The target was AP complex subunit sigma from the CS clade.

Target sequence: MIKFLLMVNKQGQTRLAKYFAEFLSTDERRALEGEVVRKCLSRTDKQCSFYEHRQYKIVYRRYASLFFMVGVDDDENELATLEFIHCFVEVLDKHFGQVCELDIMNEPEMVHYILDEMLLCGQIVDTNKTNILEPVQLLEQVQT

Starting minibinder: GEKEILKRLKEFREELEEIRKDPKADKEDVKKVLIEAFAYYKKNKVSDENFGILLMIVAAALLIKGVKNPRKFIEEVLKNQ

Backbone model:
Amino acid sequence: MIKFLLMVNKQGQTRLAKYFAEFLSTDERRALEGEVVRKCLSRTDKQCSFYEHRQYKIVYRRYASLFFMVGVDDDENELATLEFIHCFVEVLDKHFGQVCELDIMNEPEMVHYILDEMLLCGQIVDTNKTNILEPVQLLEQVQT
Amino acid sequence: GEKEILKRLKEFREELEEIRKDPKADKEDVKKVLIEAFAYYKKNKVSDENFGILLMIVAAALLIKGVKNPRKFIEEVLKNQ
């Protein structure tokens, strides 16, 4: 499961932070973000795009002037998380036309909307099992 | 096994990438992949987490193809399967 997403500039300034089912205090968030940002920015292009930090796997990618840093649990596939970041960037590029730091600062609500829609779609089966799966499961029970 | 499921999920992701990049493709092409992937999910032991990742990628494709509420689009398609 994705636990948080950060969008950070080259200077380490956070331009967007979003947490999912993580109830961290303001001080805890600042500490976590400082640690993650410092480590991601210190890594070279020759190092892989993910590492372990606290209870998270940190998956990150640079796109133009922005760094995307995603914290996931141990159950999450790092390569699938990289694909998620890639898709998210593609949606942002479609909307903004070569997305940049200024676009995030000027229209954070659209960025949150896109992110929320993508993540909520990832949870459709968990939240709607009865409406989506039950007719098929019932039919299979009768046939066996 | 698990390796075969992950390979098939990767194939679905690649089809969706091709659709996102093709200006002639539209939301109906995304819908076809979604229906096929859901049939696969139902027949196999695809984890809800792995299928959820694929749905996030479907949502990105729908957004790129001009669908404003990809969640409702997906819910409607899946309810009819």
């Amino acid at each position: 499961m994705i636990k948080f997403l950060l969008m950070v500039n080259k200077q380490g300034q956070t331009r967007l932070a979003k947490y999912f089912a993580e109830f961290l205090s303001t001080d805890e968030r600042r500490a976590l973000e400082g640690e993650v940002v410092r480590k991601c920015l210190s890594r070279t292009d020759k190092q892989c795009s993910f590492y372990e930090h606290r209870q998270y796997k940190i998956v990150y990618r640079r796109y133009a002037s922005l760094f995307f840093m995603v914290g996931v649990d141990d159950d999450e596939n790092e390569l699938a998380t990289l694909e998620f970041i890639h898709c998210f960037v593609e949606v942002l590029d479609k909307h903004f036309g070569q997305v940049c730091e200024l676009d995030i600062m000027n229209e954070p609500e659209m960025v949150h909307y896109i992110l929320d829609e993508m993540l909520l779609c990832g949870q459709i089966v968990d939240t709607n099992k009865t409406n989506i799966l039950e007719p098929v499961q019932l039919l299979e029970q009768v046939q066996t | 096994g698990e390796k075969e499921i992950l390979k098939r999920l990767k194939e679905f992701r690649e089809e969706l990438e091709e659709i996102r990049k093709d200006p002639k493709a539209d939301k109906e092409d995304v819908k076809k992949v979604l229906i096929e992937a859901f049939a696969y999910y139902k027949k196999n032991k695809v984890s809800d987490e792995n299928f959820g990742i694929l749905l996030m990628i479907v949502a990105a494709a729908l957004l790129i193809k001009g669908v404003k509420n990809p969640r409702k689009f997906i819910e409607e398609v899946l309810k009819n399967q």

Every structure and every verdict on binding here came from computation, not from experiment.

## Step 1: D48A and I57N

We begin with binder edits D48A and I57N. Asp48 had formed a salt bridge with target Lys129, close to the like-charged Asp126, and Ile57 had rested against target Glu83 and Cys87. The calculation strongly disfavored the pair, and the starting design remained the parent. No reliable pose emerged. Losing either the salt bridge or the hydrophobic packing could have been responsible.

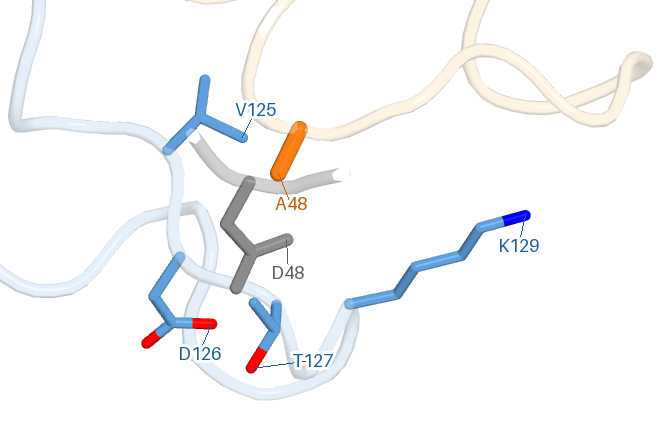
D48A is shown near target Val125, Asp126 and Lys129, with the old side chain gray, the new one orange and target residues blue. Each close-up shows one of several predicted models, with close polar atoms joined by dashes; the text goes by what most predictions agree on, which may be fewer bonds.

## Step 2: I57N

Next came I57N alone, replacing the isoleucine that lay against target Glu83 and Cys87. This too was heavily disfavored. Asn57 hydrogen-bonded to target Glu83, and binder Arg13 gained a salt bridge to the same residue. But the Cys87 contact went, and binder Lys42, Met56 and Ala59 came away from target Leu133, Leu119 and Met118, respectively. Polar contacts apparently could not replace nonpolar packing here.

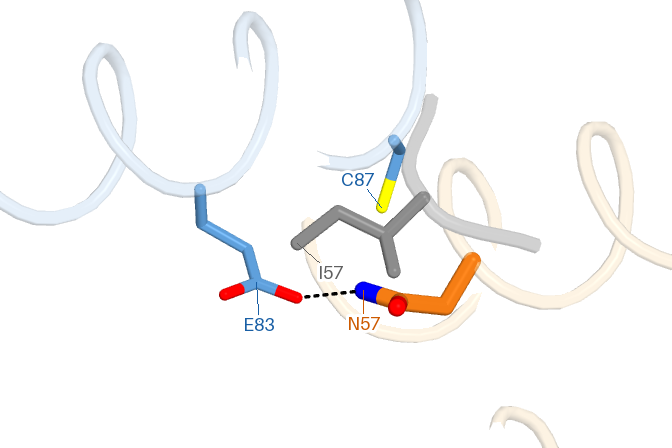
I57N is shown beside target Glu83 and Cys87.

## Step 3: I64V and P70I

I64V shortened a side chain that touched target Glu90, Val91 and Lys94, while P70I replaced a proline lying against target Glu117 and Cys121. The variant was disfavored by the calculation. The binder sat differently, and neither new residue kept a steady hold on the target. The original shapes probably helped seat it, though either edit could have caused the move.

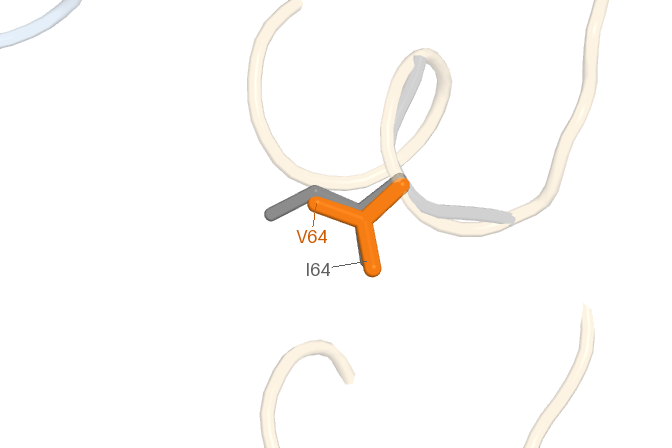
I64V is shown with the old binder laid onto the new pose and no target residue near enough to draw.

## Step 4: R71E and E75V

R71E and E75V both fell in the binder's fourth helix. Arg71 had leaned on target Leu120, Cys121 and Ile124, and Glu75 had touched target Ile124 and hydrogen-bonded to Asn128. The calculation favored this pair, which became the parent.

Glu71 kept the packing and added a backbone hydrogen bond with target Glu117, while Val75 retained only the Ile124 contact. Elsewhere, binder Leu55 reached target Ile124, and binder Lys79 reached target Asn131. Valine may have suited its hydrophobic neighbor better than glutamate did, but neither edit was tested alone.

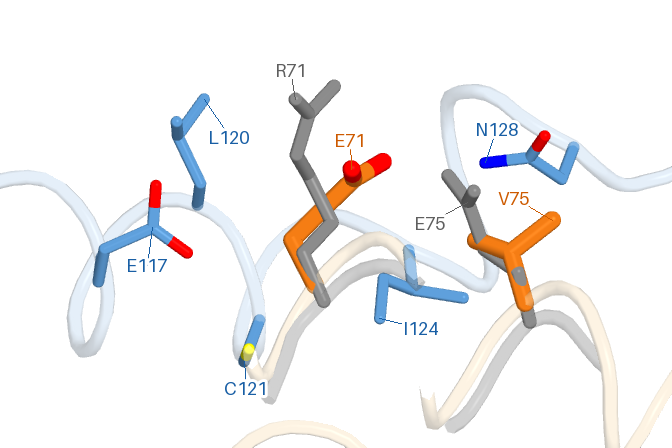
R71E and E75V are shown with target Glu117, Leu120, Cys121, Ile124 and Asn128.

## Step 5: I57N

I57N returned on the new parent, where Ile57 still met target Glu83 and Cys87. It was disfavored by a wide margin, and this time the binder could not be placed with confidence. The likely lesson was the same: a partly buried amide gives up water and makes a poor substitute for a hydrocarbon side chain.

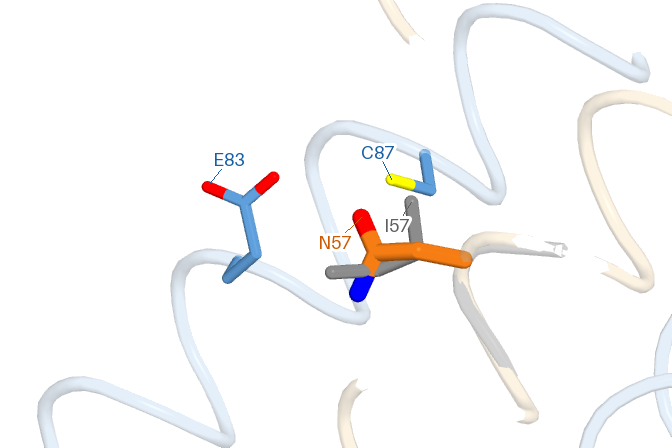
I57N is shown near target Glu83 and Cys87, with the variant laid onto the parent's pose.

## Step 6: A59F and L78Y

A59F and L78Y introduced aromatic rings. Binder Ala59 had faced target Met118 and Cys121, and binder Leu78 had touched target Ile132. The calculation was essentially indifferent, so the parent stayed.

In a shifted pose, Phe59 kept alanine's partners and added target Glu117, while Tyr78 moved to target Val125. Binder Arg13 gained contact with target Ala80 and a salt bridge to Glu83, and binder Glu17 drew away from target Glu90. However, binder Phe38 lost target Ile132 and Leu133. Gains and losses may simply have cancelled.

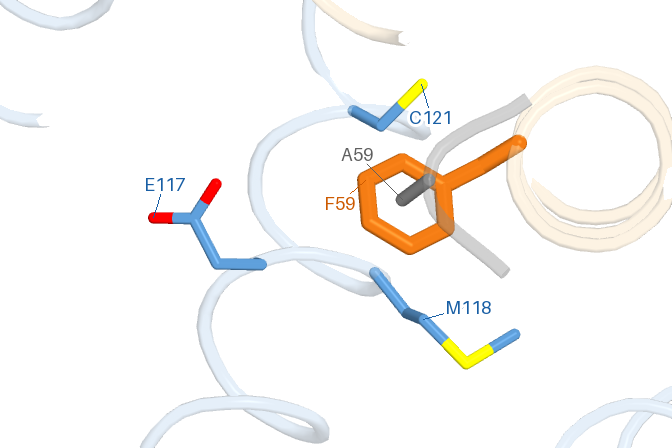
A59F is shown against target Glu117, Met118 and Cys121.

## Step 7: F38I and E71K

F38I removed the ring that the binder's second helix laid on target Ile132 and Leu133. E71K reversed the charge of a residue that touched target Leu120, Cys121 and Ile124 and shared a backbone hydrogen bond with Glu117. Together they were strongly disfavored.

Ile38 made no lasting contact, Lys71 held only target Ile124, and binder Lys79 left target Asn131. Isoleucine probably lacked the reach of phenylalanine, although the thinner packing at position 71 could have mattered as much.

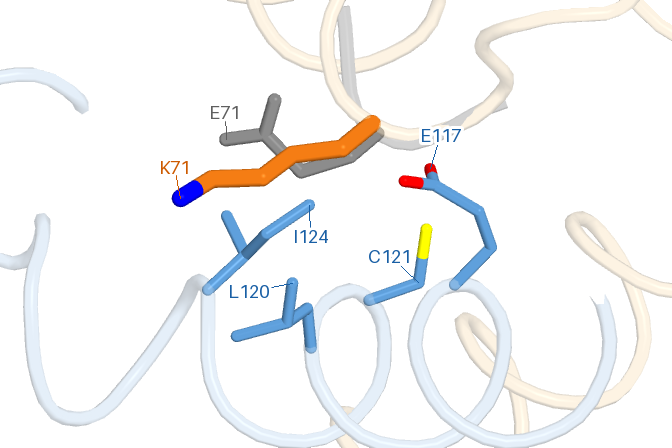
E71K is shown with target Glu117, Leu120, Cys121 and Ile124.

## Step 8: P70F

P70F changed the proline near the start of the binder's fourth helix, which sat against target Glu117 and Cys121. The calculation disfavored it sharply and found no dependable pose. A phenyl ring may have been too large for the space, or the helix may have relied on proline's constrained backbone.

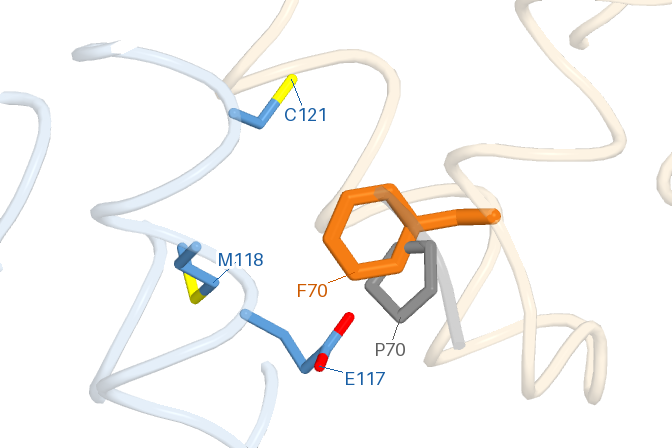
P70F is shown beside target Glu117, Met118 and Cys121.

## Step 9: D48A and P70A

Here D48A was paired with P70A. Asp48 had touched target Val125 and bridged to Lys129, near Asp126, while Pro70 had met target Glu117 and Cys121. This combination was heavily disfavored.

Ala48 only grazed target Val125 and Asp126, and Ala70 traded packing for a backbone hydrogen bond with target Glu117. Binder Phe38 and Tyr41 lost target Leu133, and binder Lys79 lost target Asn131. Any relief from repulsion by Asp126 seemed too small to offset the missing salt bridge and packing.

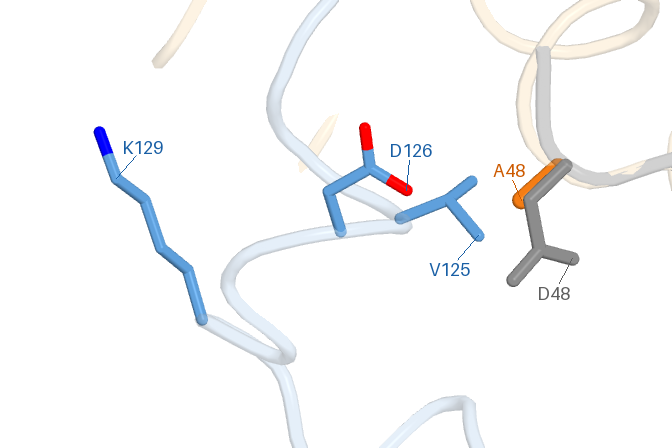
D48A is shown with target Val125, Asp126 and Lys129.

## Step 10: F51D and I64V

F51D and I64V both lay in the binder's third helix, where Phe51 had covered target Val125 and Ile64 had reached target Glu90, Val91 and Lys94. The calculation strongly disfavored the result.

Asp51 still touched target Val125, but Val64 kept only target Val91. Binder Glu49 and Leu55 picked up contacts, while binder Tyr41, Glu71 and Lys79 lost some. A carboxylate against a nonpolar surface was probably costly, and valine again seemed too short, but their effects could not be separated.

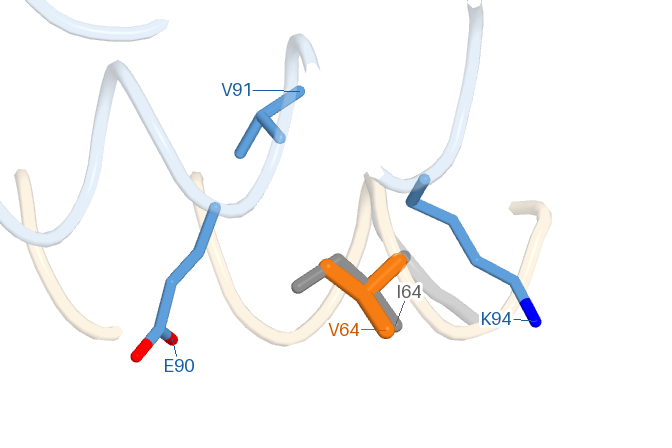
I64V is shown facing target Glu90, Val91 and Lys94.

## Step 11: I57L and E71I

I57L moved the branch point of the side chain on target Glu83 and Cys87. E71I replaced the glutamate beside target Glu117, Leu120, Cys121 and Ile124. The pair was greatly disfavored, and no trustworthy pose was available to explain why. Position 57 may need isoleucine's particular shape, or a beta-branched residue may have fitted poorly at 71.

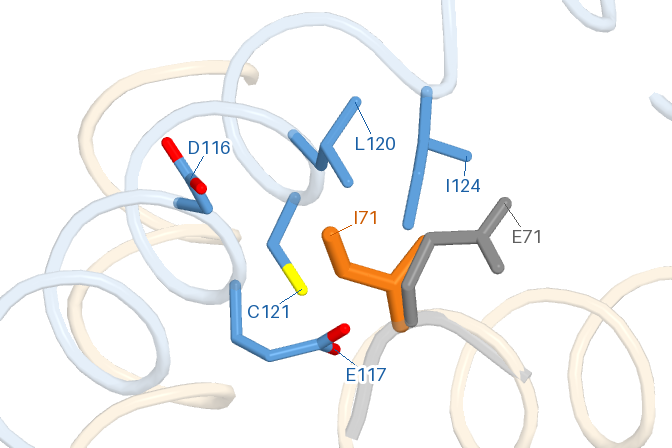
E71I is shown near target Glu117, Leu120, Cys121 and Ile124, with the variant laid onto the parent's pose.

## Step 12: K42R and A60I

K42R preserved the charge of a binder residue touching target Leu133, while A60I enlarged one nestled against target Cys87 and Met118. The calculation heavily disfavored this variant and left its placement uncertain. Crowding at position 60 was the likelier cause, since alanine often sits where helices approach closely, but the arginine could not be cleared.

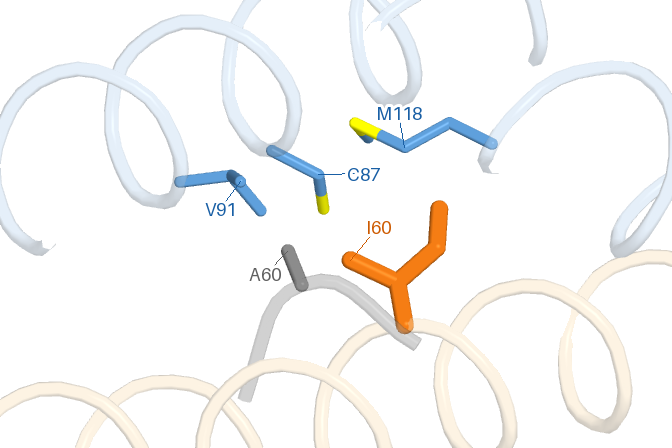
A60I is shown among target Cys87, Val91 and Met118.

## Step 13: I53Y

I53Y altered a residue of the binder's third helix that rested on target Ala80. It was favored by the calculation and carried forward into the parent.

Tyr53 stayed on target Ala80 and hydrogen-bonded to Thr81. Binder Arg13 gained a salt bridge with target Glu83, and binder Glu17 no longer sat near the like charge of target Glu90. Tyrosine plausibly suited this mixed surface by offering both a ring for packing and a polar tip.

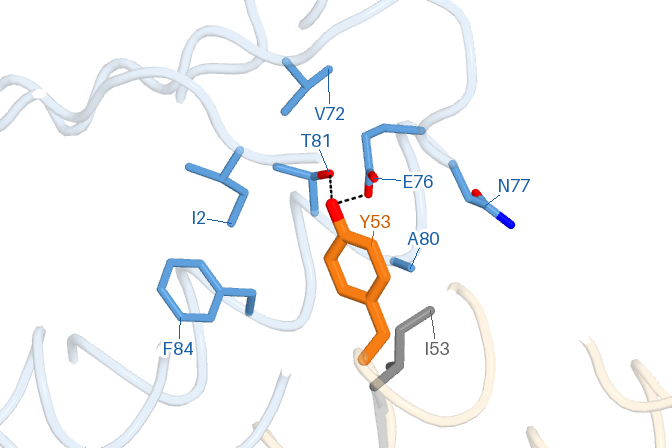
I53Y is shown with target residues including Glu76, Ala80, Thr81 and Phe84.

## Step 14: A60L and L78I

A60L added bulk where binder Ala60 met target Met118, and L78I reshaped the side chain on target Ile132. Against the updated parent, the pair was strongly disfavored, with no convincing pose. As in step 12, the result suggested little spare room at position 60, although a second edit again clouded the reading.

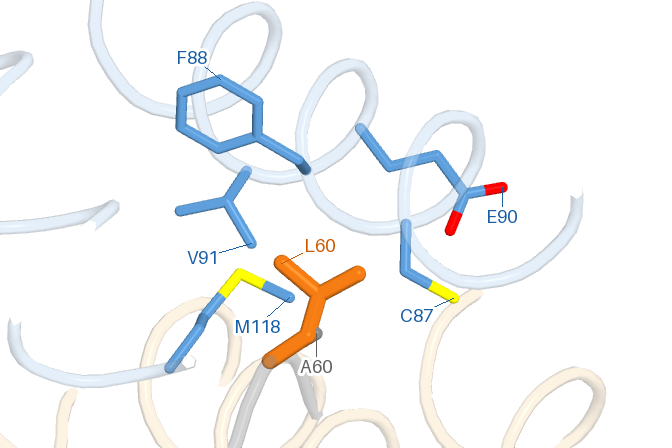
A60L is shown near target Cys87, Phe88, Val91 and Met118, with the variant laid onto the parent's pose.

## Step 15: M56A and I64A

M56A and I64A trimmed the binder's third helix. Met56 had reached among target Phe84, Met118, Leu119 and Gly122, and Ile64 had lain across target Glu90, Val91 and Lys94. The calculation disfavored the change by a large margin and could not settle on a pose. The alanines presumably left too much hydrophobic surface uncovered.

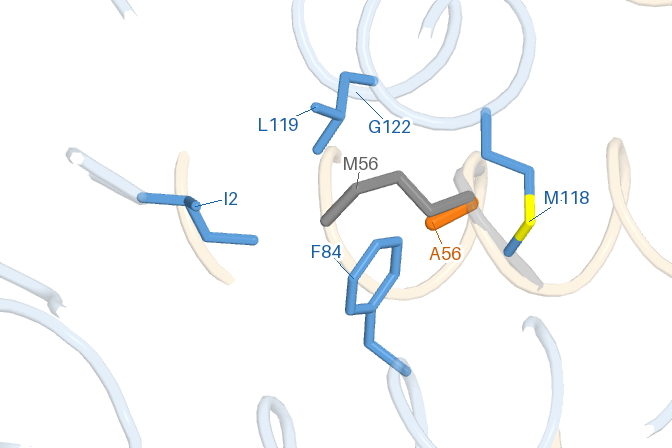
M56A is shown near target Phe84, Met118, Leu119 and Gly122, with the variant laid onto the parent's pose.

## Step 16: K68M and K79A

K68M changed a binder loop residue that shared a backbone hydrogen bond with target Tyr113. K79A shortened one in the fourth helix that merely brushed target Asn131 and Ile132. The calculation favored the pair, and it became the parent. Met68 kept the hydrogen bond and Ala79 the same glancing touch, so the contacts did not explain the gain.

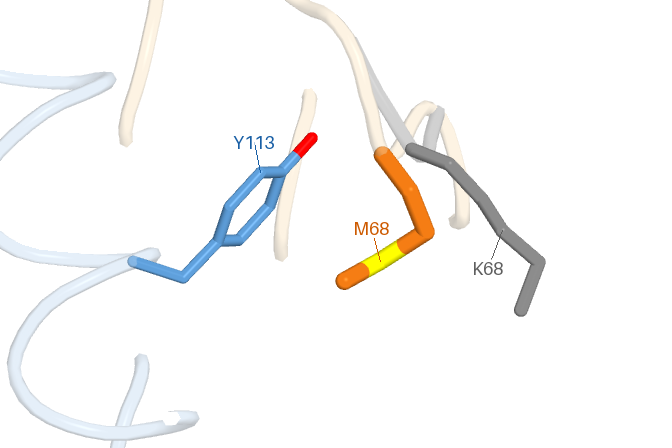
K68M is shown beside target Tyr113.

## The resulting design

The best design carried I53Y, K68M, R71E, E75V and K79A. The calculation strongly favored it over the start, and its interface was predicted with confidence.

Final sequence: GEKEILKRLKEFREELEEIRKDPKADKEDVKKVLIEAFAYYKKNKVSDENFGYLLMIVAAALLIKGVMNPEKFIVEVLANQ

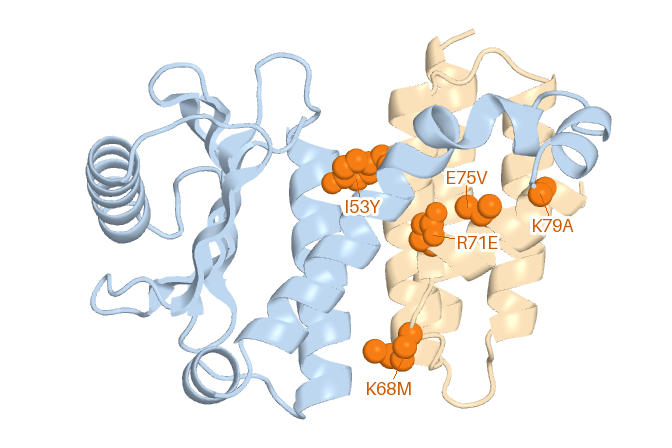
The final complex is shown with the target pale blue, the binder pale orange and the side chains changed from the start as orange spheres.

So what did this target want? The predictions favored a hydrophobic face on the binder's third helix, with long Met56 reaching target Phe84 and Met118, Ile57 and small Ala60 on target Cys87, Ile64 on target Val91, and Phe51 on target Val125. Around that face, they favored keeping binder Phe38 on target Ile132 and Leu133, acidic Asp48 opposite target Lys129, and compact Pro70 against target Glu117 and Cys121.

They also favored tyrosine at binder position 53, the Glu71 and Val75 pair over target Ile124, and the joint replacement of binder Lys68 and Lys79. The hydrogen bonds first seen at positions 53 and 71 were absent from the final model, so packing looked like the more durable feature.

The clearest things to avoid, by these predictions, were asparagine at binder position 57 and phenylalanine at 70, each tested alone. Paired edits argued more tentatively against bulk at 60, charge at 51, losing the acid at 48 or 71, and smaller side chains at 38, 56 and 64.